Reading an antibody interface with SdhE

The starting design is an antibody Fv set against the FAD assembly factor SdhE from Candidatus Pelagibacteraceae. Its heavy chain (HC) and light chain (LC) are numbered sequentially, not by an antibody scheme. All structures and effects on binding here are a model's plausible estimates, not measurements.

Target: MNNTDFIKKLIFRSSHRGTKEMDLVLGGYFKKNYNTLSDKELVEFEKLLDFSDKILTDYFVMNKTNANVNGFEIVKKIKNYLEGQ

Starting design: VH: EVQLVESGGALVQPGRSLRLSCAASGFTFSDYSMHWVRQAPGKGLEWVSGIYGDDDELGYADSVKGRFTISRDNAKNSLYLQVNSLRAEDTALYYCVKLDPGSLDEGGKFVYGYYWGQGTLVTVSS VL: DIVMTQFPLSLPVTPGEPASISCRSSQSVVDDNDFIMLDWYLQKPGQSPQLLIYLASDRASGVPDRFSGSGSGTDFTLKISRVEAEDVGVYYCMQSLDGLTFGQGTRLEIK

The Fv spans a target helix and the loop after it. From CDR-H3, HC L104, F110 and Y112 lie along the helix, between target D5 and F12. From CDR-L1, LC N33, F35 and M37 cover target K8, I11, F12, S15 and H16, while LC D58 forms a salt bridge with target K8. At the loop, HC D31 and G53 make backbone hydrogen bonds with target G18, HC Y52 rests against it, and HC E57 pairs with target K20.

Each mutant is built on and compared with the working design, the best so far. Residues without an HC or LC label belong to the target.

Q: What does HC Y112W do in CDR-H3?

A: Predicted affinity is lower. The tyrosine lies against target F12, and with tryptophan the model cannot place the antibody reliably. The larger ring may fit poorly beside F12, though there are no new contacts to confirm this. The starting design stays.

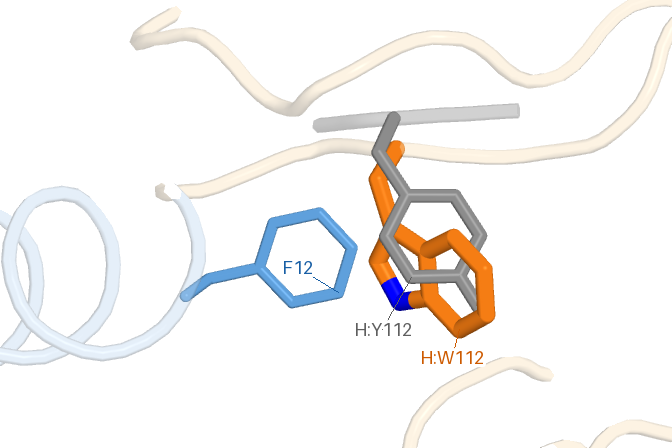
HC Y112W beside target F12, with the old side chain gray, the new one orange and target residues blue. Each close-up shows one of several predicted models, with close polar atoms joined by dashes; the discussion ignores those that don't recur across predictions.

Q: How does a mutant with HC Y52F, F110I and Y112R compare?

A: It is predicted to impair binding severely, and no dependable binding geometry emerges. HC Y52, which meets target G18, loses its hydroxyl. HC F110, which spreads over target D5, K8, K9 and F12, loses its ring, and HC 112 gains a charge beside F12. Removing aromatic cover from the helix is a plausible cause, but the effects cannot be separated. None is kept.

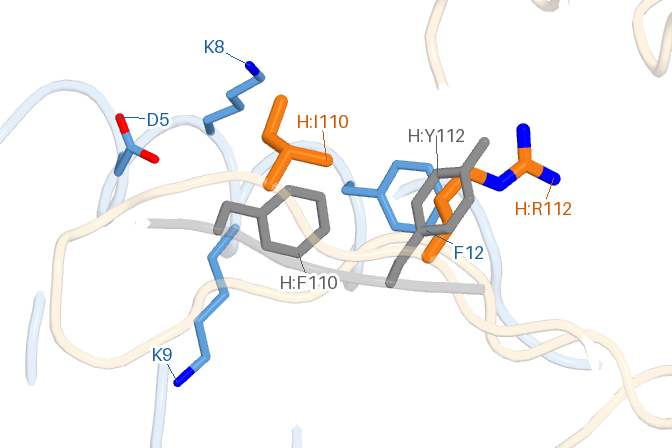
HC F110I and Y112R overlaid on the working design's pose, with target D5, K8, K9 and F12.

Q: What follows from HC F110Q alone?

A: This substitution is predicted to destabilize the complex greatly, leaving its arrangement uncertain. HC F110 hydrogen-bonds to target D5 through its backbone, which glutamine could also do. The loss therefore points to the ring, whose broad nonpolar face suits target F12 and the hydrocarbon stems of K8 and K9. Phenylalanine stays.

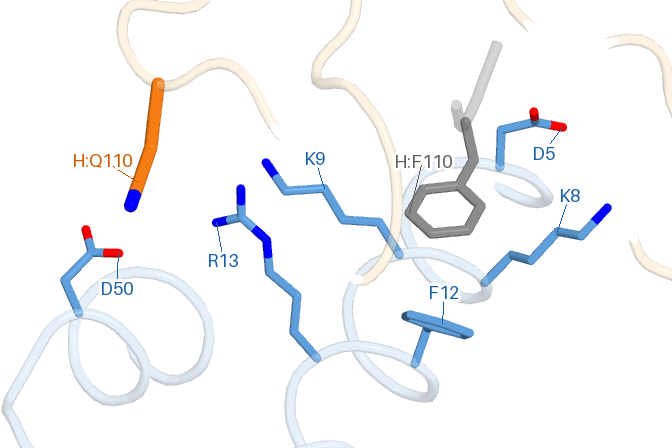
HC F110Q overlaid on the working design's pose, with target D5, K8, K9, F12, R13 and D50.

Q: And HC L104T, also in CDR-H3?

A: Predicted affinity is lower. Leucine nestles against target D5, F6 and K9, whereas the threonine mutant has no reliable placement. A shorter, more polar side chain probably covers this patch less well, so leucine is retained.

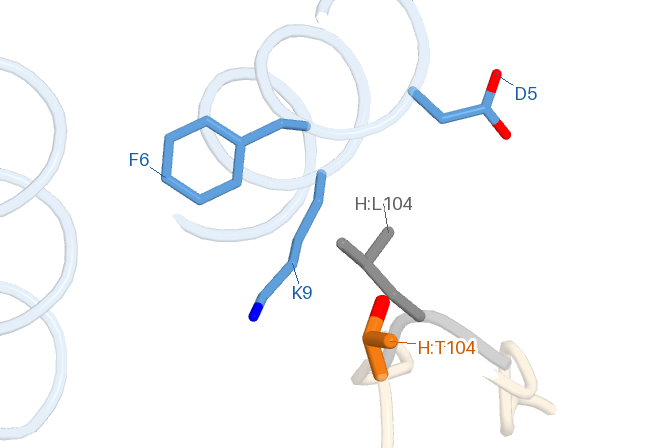
HC L104T overlaid on the working design's pose, with target D5, F6 and K9.

Q: What happens when HC E57R accompanies LC F35W?

A: The pair is predicted to impair binding badly, and the model settles on no trustworthy complex. Arginine replaces the salt-bridge partner of target K20 with a like charge. Tryptophan enlarges a ring that sits against target K8, I11 and F12. Repulsion, crowding or both could be responsible, and the mutant is set aside.

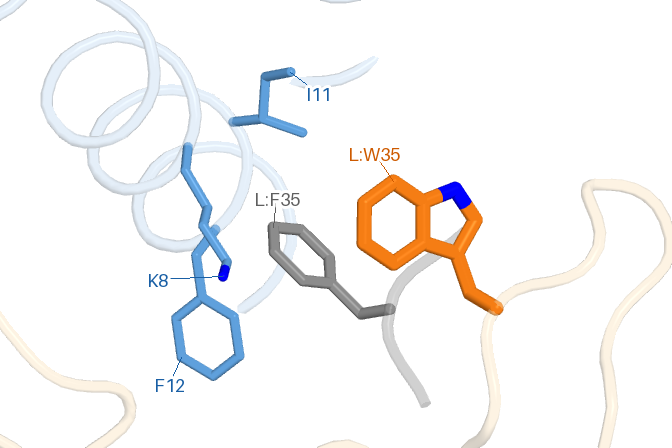
LC F35W overlaid on the working design's pose, with target K8, I11 and F12.

Q: What about HC Y52L with LC D32N?

A: Predicted affinity is higher. At HC 52, the tyrosine's contact with target G18 gives way to leucine lying against target K20. LC D32 only grazes target K31, but the neutral asparagine makes a backbone hydrogen bond to it. Either new contact could account for the gain. This mutant becomes the working design.

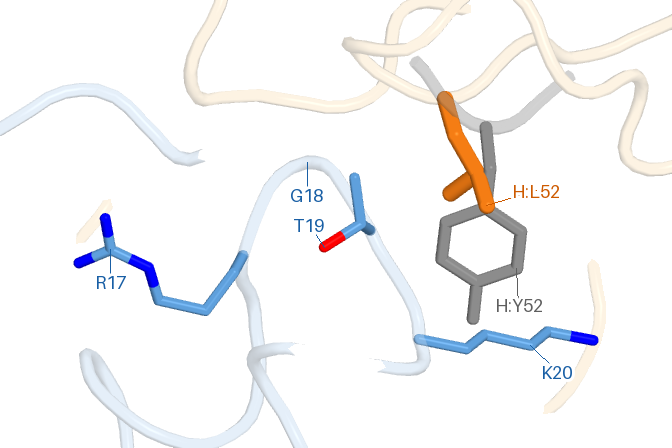
HC Y52L with target R17, G18, T19 and K20.

Q: How do HC Y32I, L52R and D54P fare together?

A: They are predicted to stabilize the complex. Where leucine met target K20, HC R52 lies along G18, T19 and K20, hydrogen-bonds to the backbone of R17 and T19, and forms a salt bridge with D23. Arginine's long stem and charged tip suit an exposed loop with an acid nearby.

HC P54 gives up the aspartate's contact with target T19 and its backbone bond with G18. HC 32 merely trades a faint touch on target G18 for one on H16. Arginine is the likeliest contributor, although it is not tested alone. All three substitutions enter the working design.

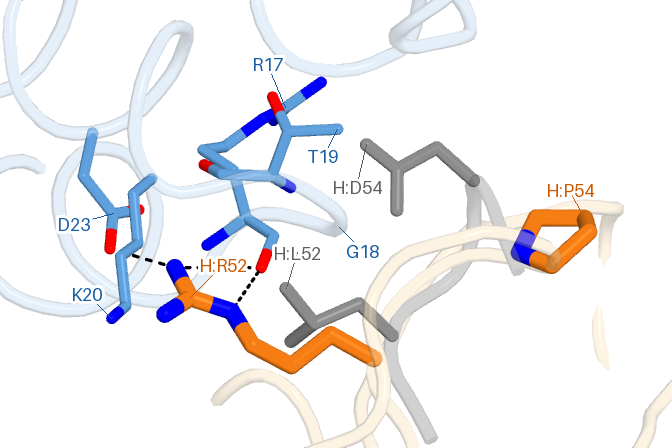
HC L52R and D54P with target R17, G18, T19, K20 and D23.

Q: What is the effect of HC D31S plus Y112K?

A: Predicted affinity is lower. Serine keeps the backbone bond with target G18 and replaces a close approach of like charges at target D53 with a hydrogen bond, which looks favorable. Lysine still touches target F12, but its flexible chain may be a poorer partner than tyrosine's ring. The contacts alone do not explain the decline, and neither substitution is kept.

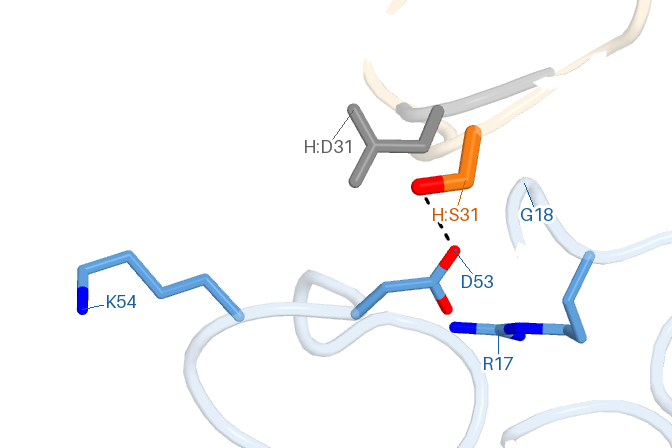
HC D31S with target R17, G18, D53 and K54.

Q: What does HC S103A do?

A: Predicted affinity is essentially unchanged. Serine and alanine both just brush target K9, so the hydroxyl seems to contribute little. The working design keeps serine.

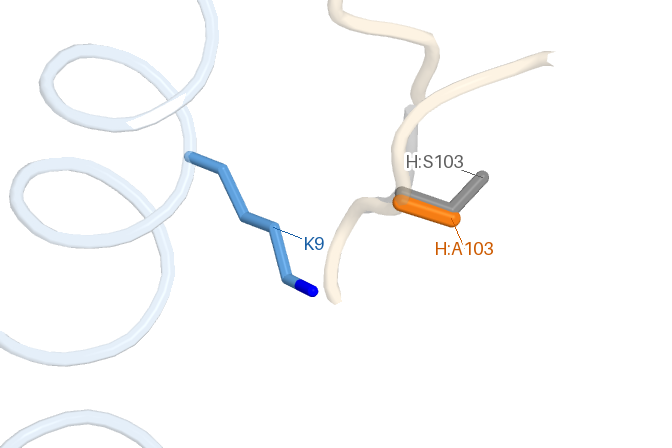
HC S103A beside target K9.

Q: How does the combination HC R52A, K109H and F110E behave?

A: It is predicted to destabilize the complex severely, with no credible placement of the antibody. Alanine cannot supply arginine's bonds to the target loop and D23. Glutamate puts a negative charge near target D5 and removes the ring covering F12. HC K109 only skims target D5, making it a less likely cause, though none is isolated. All are dropped.

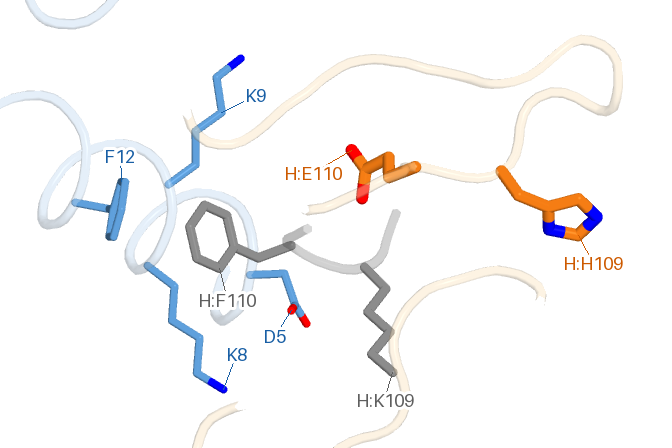
HC F110E and K109H overlaid on the working design's pose, with target D5, K8, K9 and F12.

Q: And HC R52Y and K109R with LC N33D?

A: Predicted affinity is far lower, and the binding geometry is unresolved. Restoring tyrosine at HC 52 forfeits the salt bridge with target D23, while HC 109 keeps its charge at the fringe near target D5. LC N33 touches target I11 and hydrogen-bonds to S15, a setting that may suit a neutral amide better than aspartate. The loss cannot be assigned to one substitution, and the working design stands.

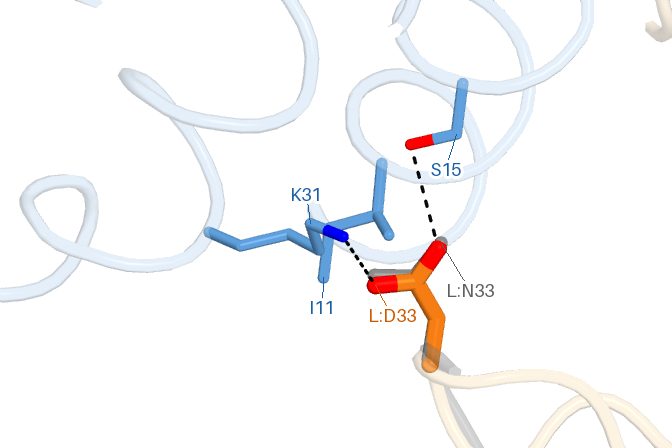
LC N33D with target I11, S15 and K31.

Q: What comes of HC S103P with LC F35H?

A: These are predicted to impair binding greatly, and the model gives no reliable fit. HC 103 has little contact with target K9, but proline could distort CDR-H3 next to HC L104. Histidine offers a smaller, more polar ring to target K8, I11 and F12. Either might do the damage, and neither is carried forward.

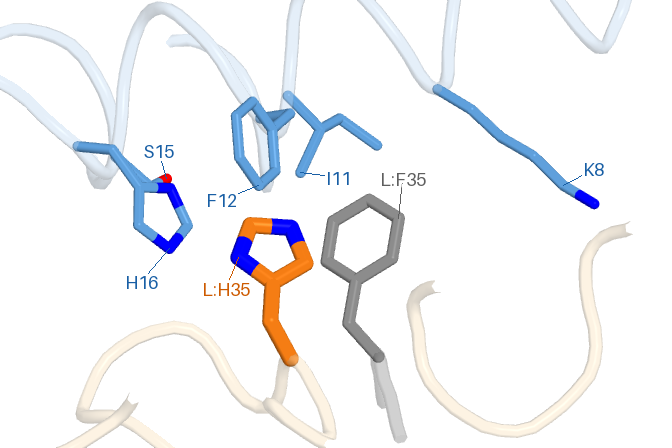
LC F35H with target K8, I11, F12, S15 and H16.

Q: What does HC S33Q do in CDR-H1?

A: It is predicted to improve binding. Serine has no persistent target contact, while the longer glutamine just reaches target H16. Meanwhile, HC D31 loses its backbone bond with target G18, and HC R52 loses its bonds to the backbone of R17 and T19. These contacts do not readily explain the gain. The mutant becomes the working design.

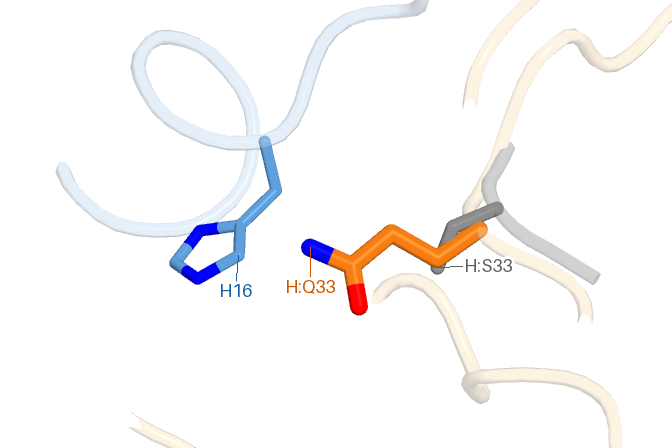
HC S33Q beside target H16.

Q: How does HC L99S paired with LC F35W compare?

A: Predicted affinity is lower. HC L99 rests against target F12 and H16, and serine loses that contact. Tryptophan meets target K8, I11 and F12 just as phenylalanine does. Elsewhere, LC N33 gains contact and a hydrogen bond with target K31, while HC D56 loses its bond to the backbone of target K20. The missing leucine is a reasonable suspect, but tryptophan may contribute too. Both are discarded.

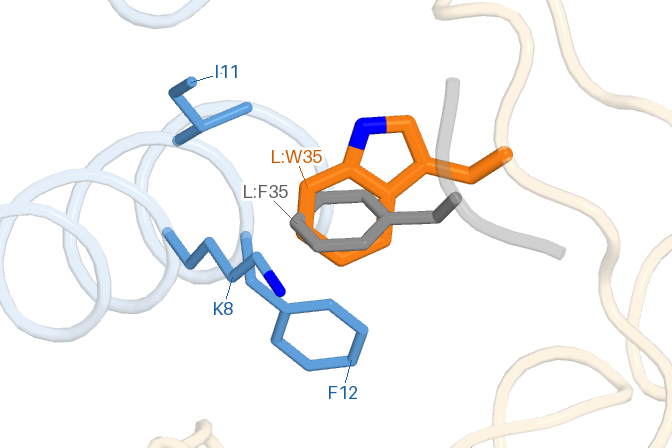
LC F35W with target K8, I11 and F12.

Q: What happens with HC D56S, P101E and L104G?

A: The complex is predicted to be much less stable, and its arrangement becomes uncertain. HC D56 touches target T19 and bonds to the K20 backbone, which serine may be too short to reach. HC P101 makes a backbone bond to target R13, and its ring may help shape CDR-H3. Glycine at HC 104 removes the side chain covering target D5, F6 and K9, consistent with the earlier loss for threonine. Their shares are unknown, and none is kept.

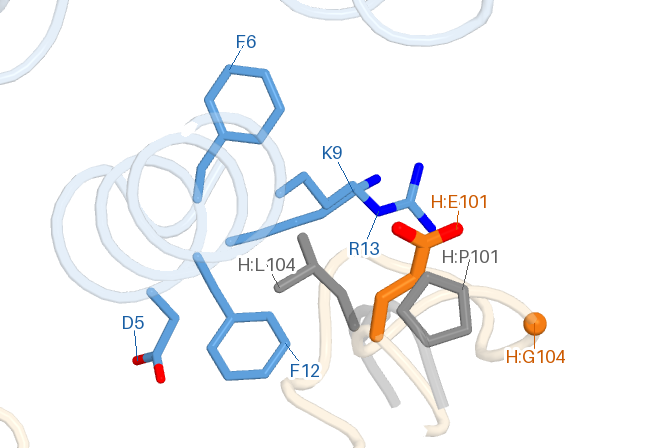
HC L104G and P101E overlaid on the working design's pose, with target D5, F6, K9, F12 and R13.

Q: What is the result of HC G53A in CDR-H2?

A: It is predicted to impair binding. The backbone bond with target G18 survives and HC R52 gains contact with T19, but HC D56 loses its bond to the K20 backbone. The added methyl may nudge this closely fitted loop out of position. Glycine stays.

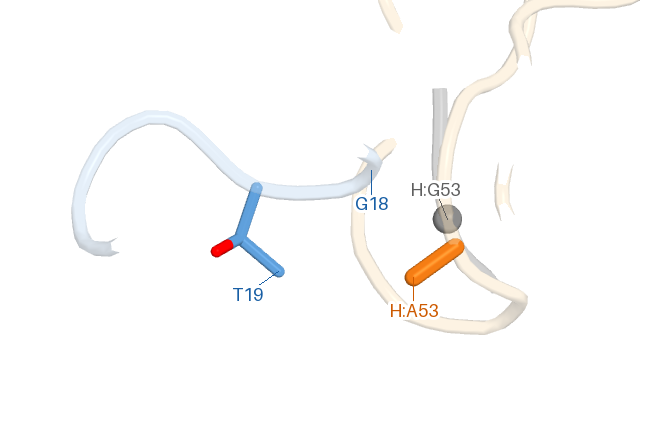
HC G53A with target G18 and T19.

The best design overall is the working design reached with HC S33Q. It carries HC Y32I, S33Q, Y52R and D54P, plus LC D32N. Its predicted affinity is far higher than the starting design's, and its interface is modelled with confidence.

Final design: VH: EVQLVESGGALVQPGRSLRLSCAASGFTFSDIQMHWVRQAPGKGLEWVSGIRGPDDELGYADSVKGRFTISRDNAKNSLYLQVNSLRAEDTALYYCVKLDPGSLDEGGKFVYGYYWGQGTLVTVSS VL: DIVMTQFPLSLPVTPGEPASISCRSSQSVVDNNDFIMLDWYLQKPGQSPQLLIYLASDRASGVPDRFSGSGSGTDFTLKISRVEAEDVGVYYCMQSLDGLTFGQGTRLEIK

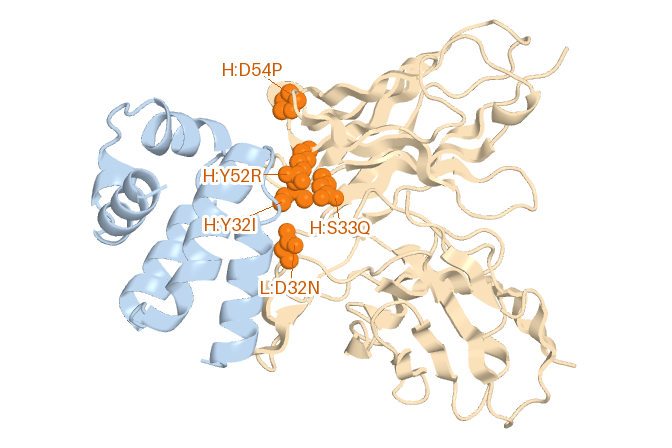
The whole final complex, with the target pale blue, the binder pale orange and side chains that differ from the start as orange spheres.

Along the target helix, the predictions favor nonpolar cover centered on F12: phenylalanine at HC 110, tyrosine at HC 112 and leucine at HC 104. Leucine at HC 99 and phenylalanine at LC 35 complete this surface, although they are changed only in combinations. The backbones of HC P101 and G102 bond to target R13, and asparagines at LC 32 and 33 meet target K31 and S15.

Around the target loop, the predictions favor arginine at HC 52 to pair with D23, glycine at HC 53 against G18, aspartate at HC 56 for the K20 backbone, and glutamine at HC 33 near H16. They argue against smaller or more polar side chains on the helix patch, and against extra bulk at HC 53 or HC 112.